Reshaping a nanobody against a DUF6922 protein

The surface this nanobody covers is a patchwork of loops and helices, with acidic groups, tyrosine rings and arginines close together. It belongs to a DUF6922 domain-containing protein from Candidatus Berkelbacteria. All structures and outcomes here are computed, not measured, with each change judged by how a prediction model rates the interface.

The target sequence: MKRISKIHLEQGDNPVMPSYLKRYFWDIDFSKLDPDKYSTYVIERILDLGDVDAIKWLFDKYSKYEIKETVKNTRRLSKKSLNYWLIVLDLEPWRQQALARKQNAIWNY

The starting nanobody: QVQLVETGGGLVQPGGSLRLSCTASGFTLSIFRVTWYRQAPGKQRELVAVISYKGDSTNYTDSVRGRFTISRDNTKNMVYLQMNSLKPEDTAVYYCNVPVSDSWGQGTQVTVSS

Predicted starting complex, target first:
């Protein structure tokens, strides 16, 4: 982990999230995004859109338990991402509930 | 958990105006894009207006363009929807939302009727 110096951060930098993640978070001020406070949002976005480096960061940042709980309860992952992560995270017993939640989610609009 | 509160709805005659307010409990709206949606009885929820987190970019669905104005006042932690020249087809429950929210608030009812 790179040590953040005491010099002033450039606009757009985040003190705890690598700058290459910024492209996934266009609808928020990335410099102020707190990954501990908004963990569900960060996990969902990266599971849905992230490249290999973003995924590696995600599993280094959050416990496997937190990520699994997010996948089990998500309304926001695309159907493709949800199907993939249910397999990879060994969550097949939750597949029917997760797909039903996504199909009936009022939020999908 | 993010919670949003919509206020300012009511009953108004066609051609009238209302200003809706969107507030947040216990957090700062200024870091988020804010979107207004509406849902009429028996219809799907539709996007109405969006404002960027900086407040420098806005957009609107075609049916409200020129009549509605979304704005924000970060010193008051508020986002507004100014609705002018209201029509009966604007009758709906109006909701605001932010990217980190995973649920809808109660909304605020707007009814346009003569």
């Amino acid at each position: 982990m790179k040590r953040i110096s005491k010099i002033h951060l450039e606009q757009g930098d985040n003190p705890v999230m690598p700058s290459y993640l910024k492209r996934y978070f266009w609808d928020i001020d990335f410099s102020k995004l707190d990954p501990d406070k908004y963990s569900t949002y960060v996990i969902e976005r990266i599971l849905d859109l992230g490249d290999v480096d973003a995924i590696k960061w995600l599993f280094d940042k959050y416990s496997k338990y937190e990520i699994k709980e997010t996948v089990k309860n998500t309304r926001r992952l695309s159907k493709k991402s949800l199907n993939y992560w249910l397999i990879v995270l060994d969550l097949e017993p939750w597949r029917q509930q997760a797909l039903a939640r996504k199909q009936n989610a009022i939020w999908n609009y | 958990q993010v919670q949003l509160v919509e206020t300012g709805g009511g009953l108004v005659q066609p051609g009238g105006s209302l200003r809706l307010s969107c507030t947040a409990s216990g957090f700062t709206l200024s870091i988020f894009r804010v979107t207004w949606y509406r849902q009429a009885p028996g219809k799907q929820r539709e996007l109405v207006a969006v404002i960027s987190y900086k407040g420098d970019s806005t957009n609107y669905t075609d049916s409200v363009r020129g009549r509605f104005t979304i704005s924000r006042d970060n010193t008051k932690n508020m986002v507004y929807l100014q609705m002018n020249s209201l029509k009966p087809e604007d009758t709906a429950v109006y909701y605001c939302n932010v990217p980190v929210s995973d649920s809808w608030g109660q909304g605020t009812q707007v009814t346009v009727s003569s």

Numbering runs sequentially along each chain, without an antibody scheme. Each step alters the parent sequence, meaning the best design so far, and is compared with it. Changed positions always belong to the binder.

What happens in CDR3 with S to G at positions 101 and 103? S101 hydrogen bonds through backbone to the target's R76, while S103 has no steady partner.

Result: Predicted binding is weaker. The R76 bond survives, but the pose shifts, binder R33 and P99 lose target D27, and R33 ends up near the like-charged target R45. The glycines may make the loop too flexible.

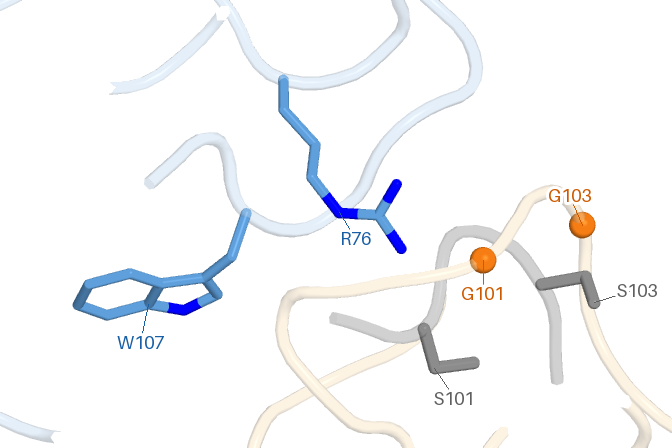
S to G at positions 101 and 103 near target R76 and W107, with old side chains gray, new ones orange and target residues blue. Only one of the repeated predictions is pictured each time, with dashes for its possible hydrogen bonds; some don't hold up in repeat predictions, and the text doesn't count them.

How about V to I at position 98 and V to G at position 100? In CDR3, V98 only grazes target R76, and V100 rests against target Y38 and Y41.

Result: The variant is predicted to bind far more weakly, and the model cannot place it reliably. Losing valine's nonpolar contact with the rings is a plausible cause, though neither change is tested alone.

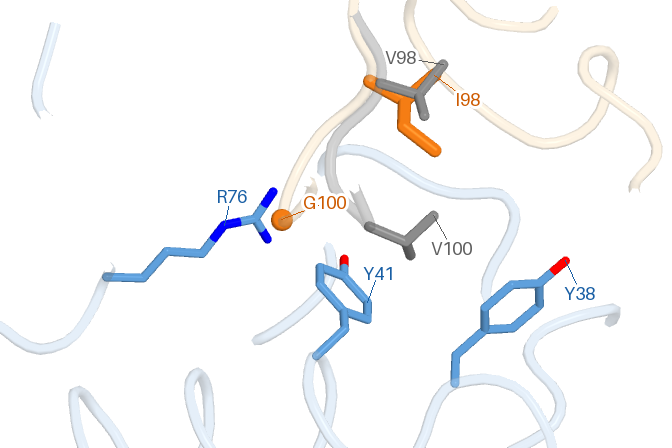
V to I at position 98 and V to G at position 100, overlaid on the parent's pose by target Y38, Y41 and R76.

What do F to W at position 32 and Y to I at position 53 bring? F32, in CDR1, touches target I28 and Y38. Y53, in CDR2, lies against target I28 and D29.

Result: Predicted binding is stronger, and this becomes the parent sequence. Both positions keep their partners, while W32 adds target Y41 and I53 adds target D27. The larger ring probably fills the space by the tyrosines better, but this step cannot divide the credit.

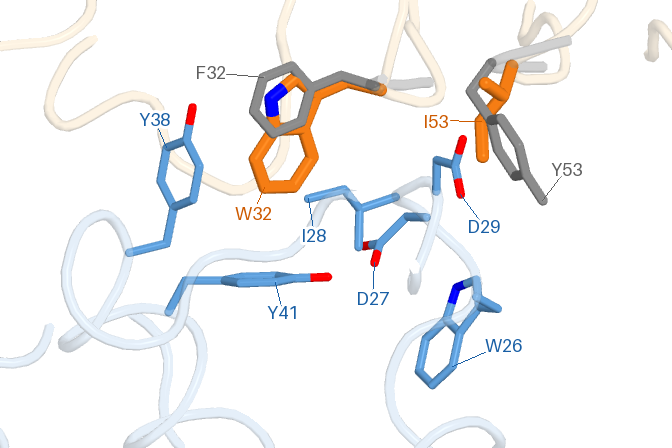
F to W at position 32 and Y to I at position 53, with target D27, I28, D29, Y38 and Y41.

What follows from P to Y at position 99? This CDR3 proline sits against target D27 and Y41 and makes a backbone hydrogen bond to target R76.

Result: The design is predicted to bind more tightly, and the change carries forward. Y99 gives up D27 but keeps Y41 and the backbone bond, leans on R76 and hydrogen bonds to target E44. Tyrosine seems suited to a spot offering both flat surfaces and an acidic partner.

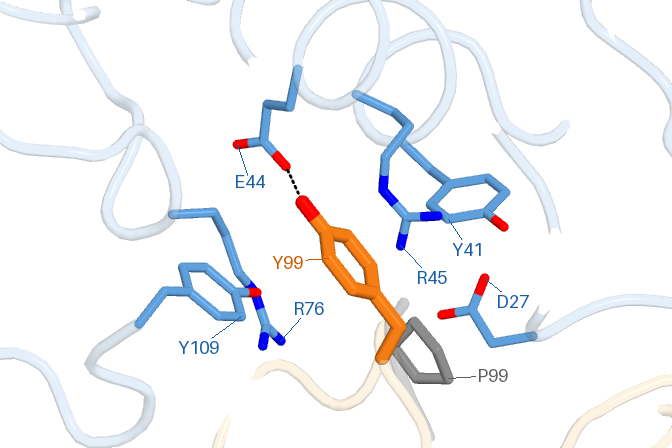
P to Y at position 99 among target D27, Y41, E44 and R76.

What about W to F at position 32? The tryptophan spans target I28, Y38 and Y41.

Result: Predicted binding is much weaker. F32 no longer reaches Y41, and binder Y99 loses its bond to target E44. This isolates the value of tryptophan in this parent and suggests that it helps seat Y99.

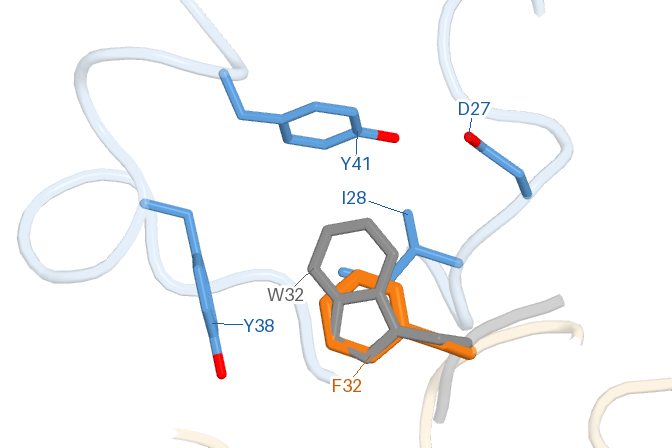
W to F at position 32 beside target I28, Y38 and Y41.

How do R to Y at position 33 and S to M at position 101 fare? R33, in CDR1, lies along target D27, and their backbones hydrogen bond. S101 now has backbone bonds to target R76 and W107 and also touches W107.

Result: The pair is predicted to bind far more weakly. Y33 keeps D27 and adds target W26, but M101 loses W107. Binder I53 also leaves D27, and V100 leaves target Y41. Removing a positive charge near an aspartate could contribute, as could the bulk at 101.

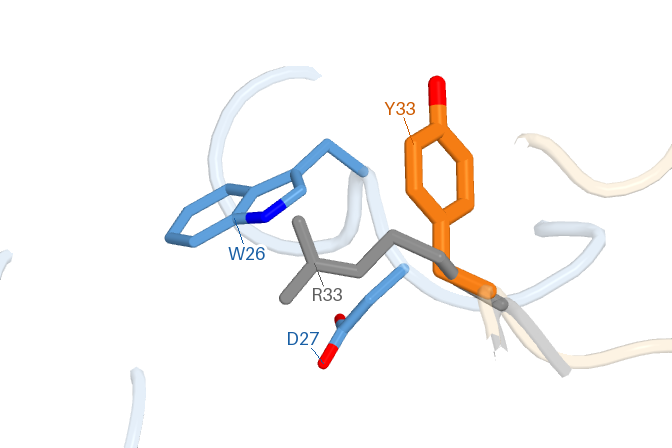
R to Y at position 33 next to target W26 and D27.

What comes of V to Y at position 98 and D to Y at position 102? In this parent, V98 has no steady target contact, and D102 just brushes target R75 and W107.

Result: Predicted binding is far weaker. Y102 settles against both of those residues, binder F27 gains target Y38, and Y98 finds no steady partner. The contacts do not explain the drop.

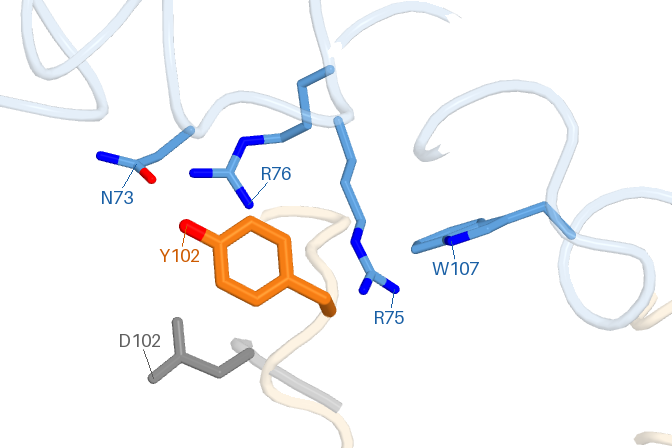
D to Y at position 102 near target R75, R76 and W107.

What does I to R at position 31 do? This CDR1 isoleucine nestles among target I28, D29 and K32, bonding backbone to backbone with D29.

Result: The design is predicted to bind much more weakly and has no dependable placement. A long, positive side chain may be a poor fit beside the nonpolar I28 and the positive K32.

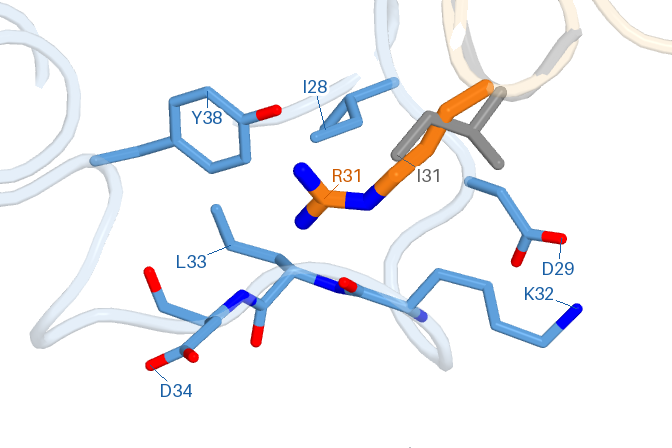
I to R at position 31, overlaid on the parent's pose by target I28, D29 and K32.

And I to V at position 31? Valine is a carbon smaller than the isoleucine that touches target I28, D29 and K32.

Result: Predicted binding is weaker. V31 keeps the backbone bond and K32 but loses its snug fit with I28 and D29, probably for lack of reach. Binder W104, in the framework, also parts from target W107.

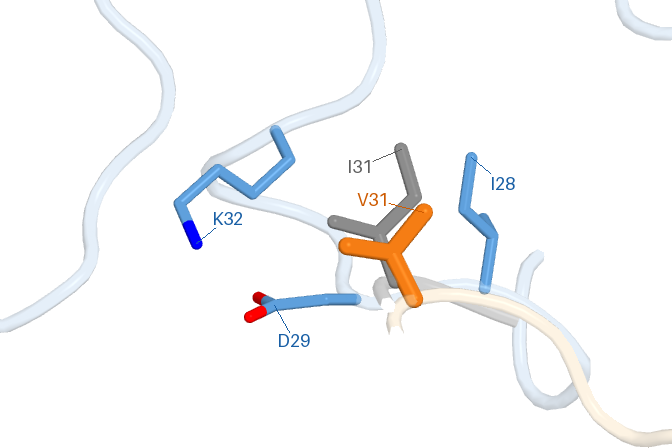
I to V at position 31 with target I28, D29 and K32.

What is the effect of F to W at position 27 and D to R at position 102? F27, in CDR1, skims target Y38, and D102 lightly meets target R75 and W107.

Result: Predicted binding is about the same, so the parent sequence stays. W27 hydrogen bonds to Y38, and R102 forms a salt bridge with target E44. However, R102 also approaches target R76, and that repulsion may offset the gains.

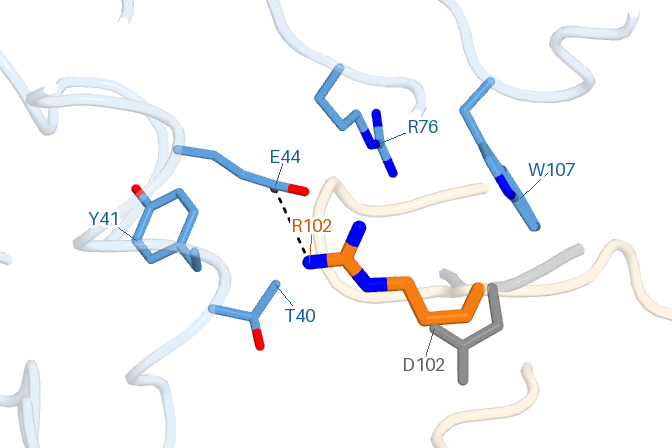
D to R at position 102 near target E44, R76 and W107.

What about Y to F at position 99? The tyrosine contacts target Y41 and R76, and it hydrogen bonds to target E44.

Result: This variant is predicted to bind far more weakly. F99 loses E44 and sits against target D27, Y41 and R45, while binder W104 loses target W107. New bonds from binder V100 and D102 to R76 do not compensate. Since only a hydroxyl is removed, its bond to E44 likely matters a great deal.

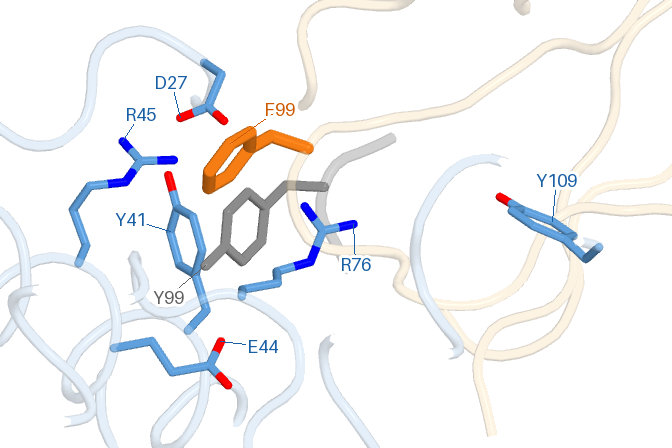
Y to F at position 99 among target D27, Y41, E44, R45 and R76.

How does I to L at position 31 compare? Leucine matches the size of the isoleucine lying against target I28, D29 and K32, but branches differently.

Result: Predicted binding is weaker. Like valine, leucine keeps the backbone bond and K32 while losing close contact with I28 and D29. The site appears to select for shape as well as nonpolar character.

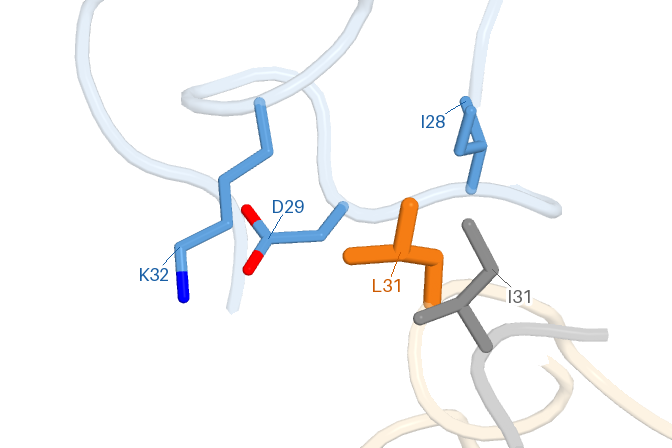
I to L at position 31 with target I28, D29 and K32.

What happens with R to N at position 33 and Y to F at position 99? R33 runs along target D27, and Y99 engages target Y41, E44 and R76.

Result: Predicted binding is much weaker, and the model settles on no clear arrangement. The change at 99 is costly on its own, so little can be concluded about asparagine.

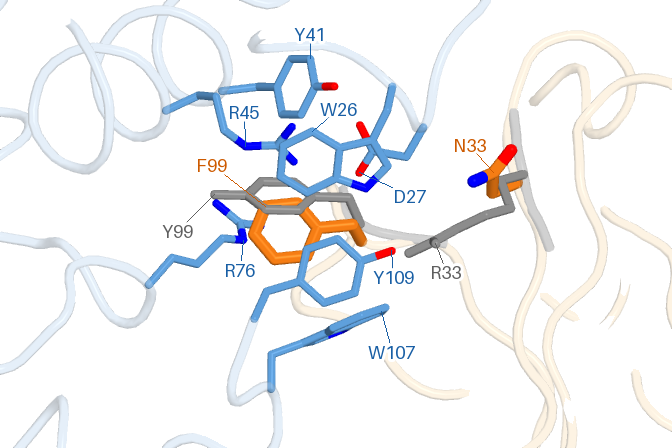
R to N at position 33 and Y to F at position 99, with target D27, Y41 and R76.

How about W to L at position 32 and Y to E at position 99? Both old rings touch target Y41, with W32 also covering target I28 and Y38, and Y99 reaching target E44 and R76.

Result: The design is predicted to bind far more weakly, with its position uncertain. Likely reasons are the lost aromatic surface and a negative charge introduced near E44.

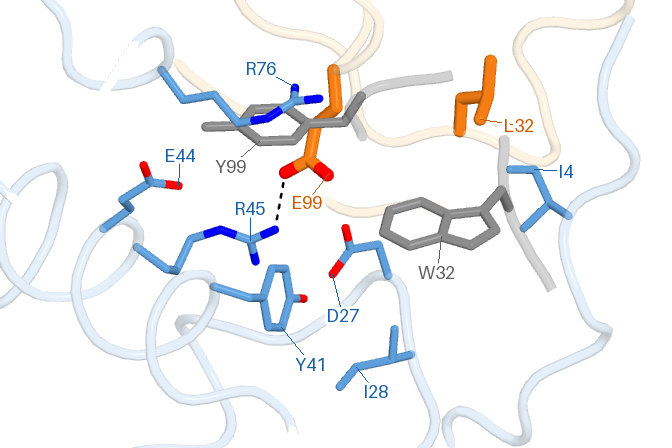
W to L at position 32 and Y to E at position 99, with target I28, Y41, E44 and R76.

What do I to K at position 53 and S to W at position 103 yield? I53 covers target D27, I28 and D29, while S103 has only glancing contact with target I106 and W107.

Result: Predicted binding is far weaker, and no trustworthy pose emerges. Despite the nearby aspartates, lysine may cover I28 poorly, or tryptophan may crowd CDR3.

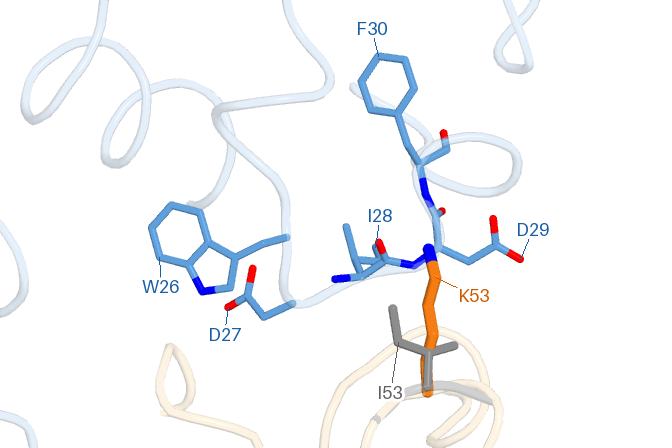
I to K at position 53, overlaid on the parent's pose by target D27, I28 and D29.

What follows from Y to L at position 99 and V to T at position 100? Both old residues rest on target Y41, and Y99 also holds target E44 and R76.

Result: The pair is predicted to bind much more weakly. The pose shifts, and L99 trades its partners for target D27 and Y109. T100 keeps Y41 and gains a backbone bond to R76, but binder S101 loses its own. The outcome fits a need for tyrosine at 99, though threonine may share the blame.

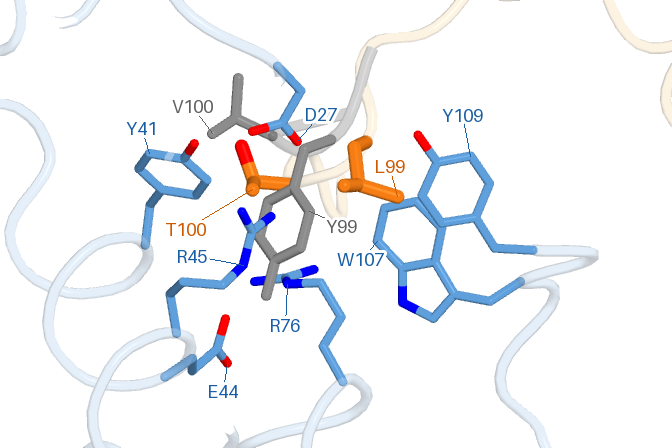
Y to L at position 99 and V to T at position 100, with target D27, Y41, R76 and Y109.

What about R to K at position 33 and S to G at position 103? R33 pairs its backbone with target D27, and S103 sits at the fringe of target I106 and W107.

Result: Predicted binding is essentially unchanged, and the parent sequence is kept. K33 reproduces arginine's contacts, and G103 has no steady partner. Another long, positive side chain seems to serve at 33.

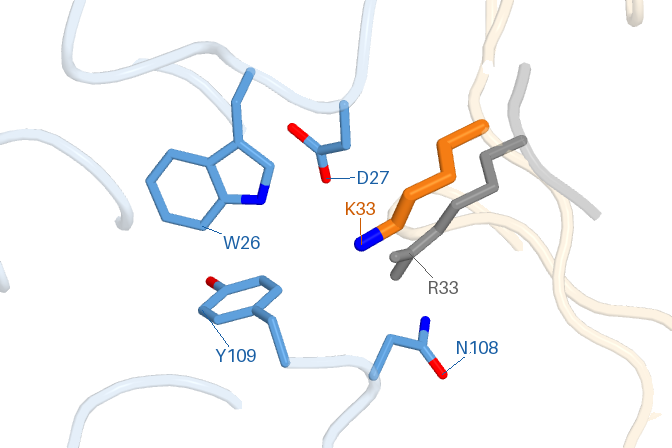
R to K at position 33 next to target W26 and D27.

What comes of S to A at position 101 and S to P at position 103? S101 touches target W107 and has backbone bonds to it and to target R76. S103 hardly meets the target.

Result: The design is predicted to bind more tightly and becomes the parent sequence. Yet A101 only grazes R76, P103 has no steady contact, binder I53 loses target D27, and binder W104 loses W107. The contacts do not account for the gain. A stiffer CDR3 is one possibility, but neither change is isolated.

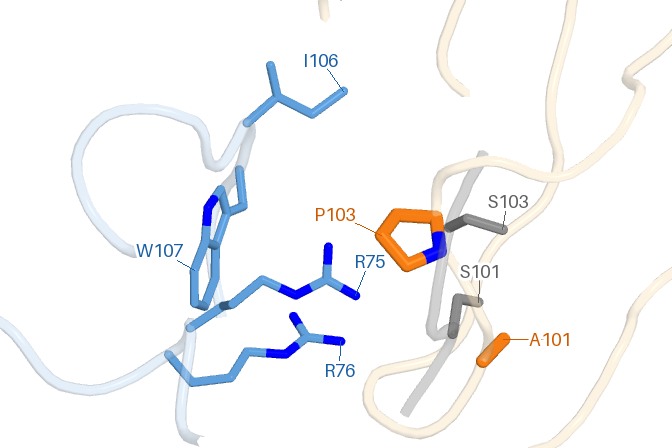
S to A at position 101 and S to P at position 103, near target R76, I106 and W107.

That design is the best overall, carrying W32, I53, Y99, A101 and P103. It is predicted to bind far more tightly than the starting nanobody, and its modelled interface is confident.

The final sequence: QVQLVETGGGLVQPGGSLRLSCTASGFTLSIWRVTWYRQAPGKQRELVAVISIKGDSTNYTDSVRGRFTISRDNTKNMVYLQMNSLKPEDTAVYYCNVYVADPWGQGTQVTVSS

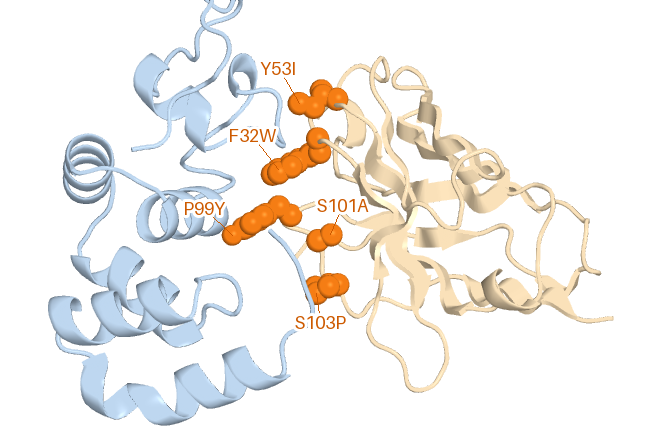
The final complex, with the target pale blue, the binder pale orange and side chains that differ from the start as orange spheres.

So what does this target want? The predictions favor an interface carried by binder positions 31, 32 and 99. Isoleucine at 31 fits against target I28 and K32, tryptophan at 32 spans target I28, Y38 and Y41, and tyrosine at 99 lies against Y41 and R76 while bonding to E44. Binder positions 31 and 33 also pair their backbones with target D29 and D27, and either arginine or lysine appears acceptable at 33.

With less certainty, because they are only changed in pairs, the predictions favor nonpolar isoleucine at 53, valine at 100, and alanine and proline at 101 and 103. They argue against a charge or a different shape at 31, a smaller side chain at 32, and losing the hydroxyl at 99. Paired glycines or paired new tyrosines in CDR3 also fare poorly, and extra contacts alone are no guarantee of stronger predicted binding.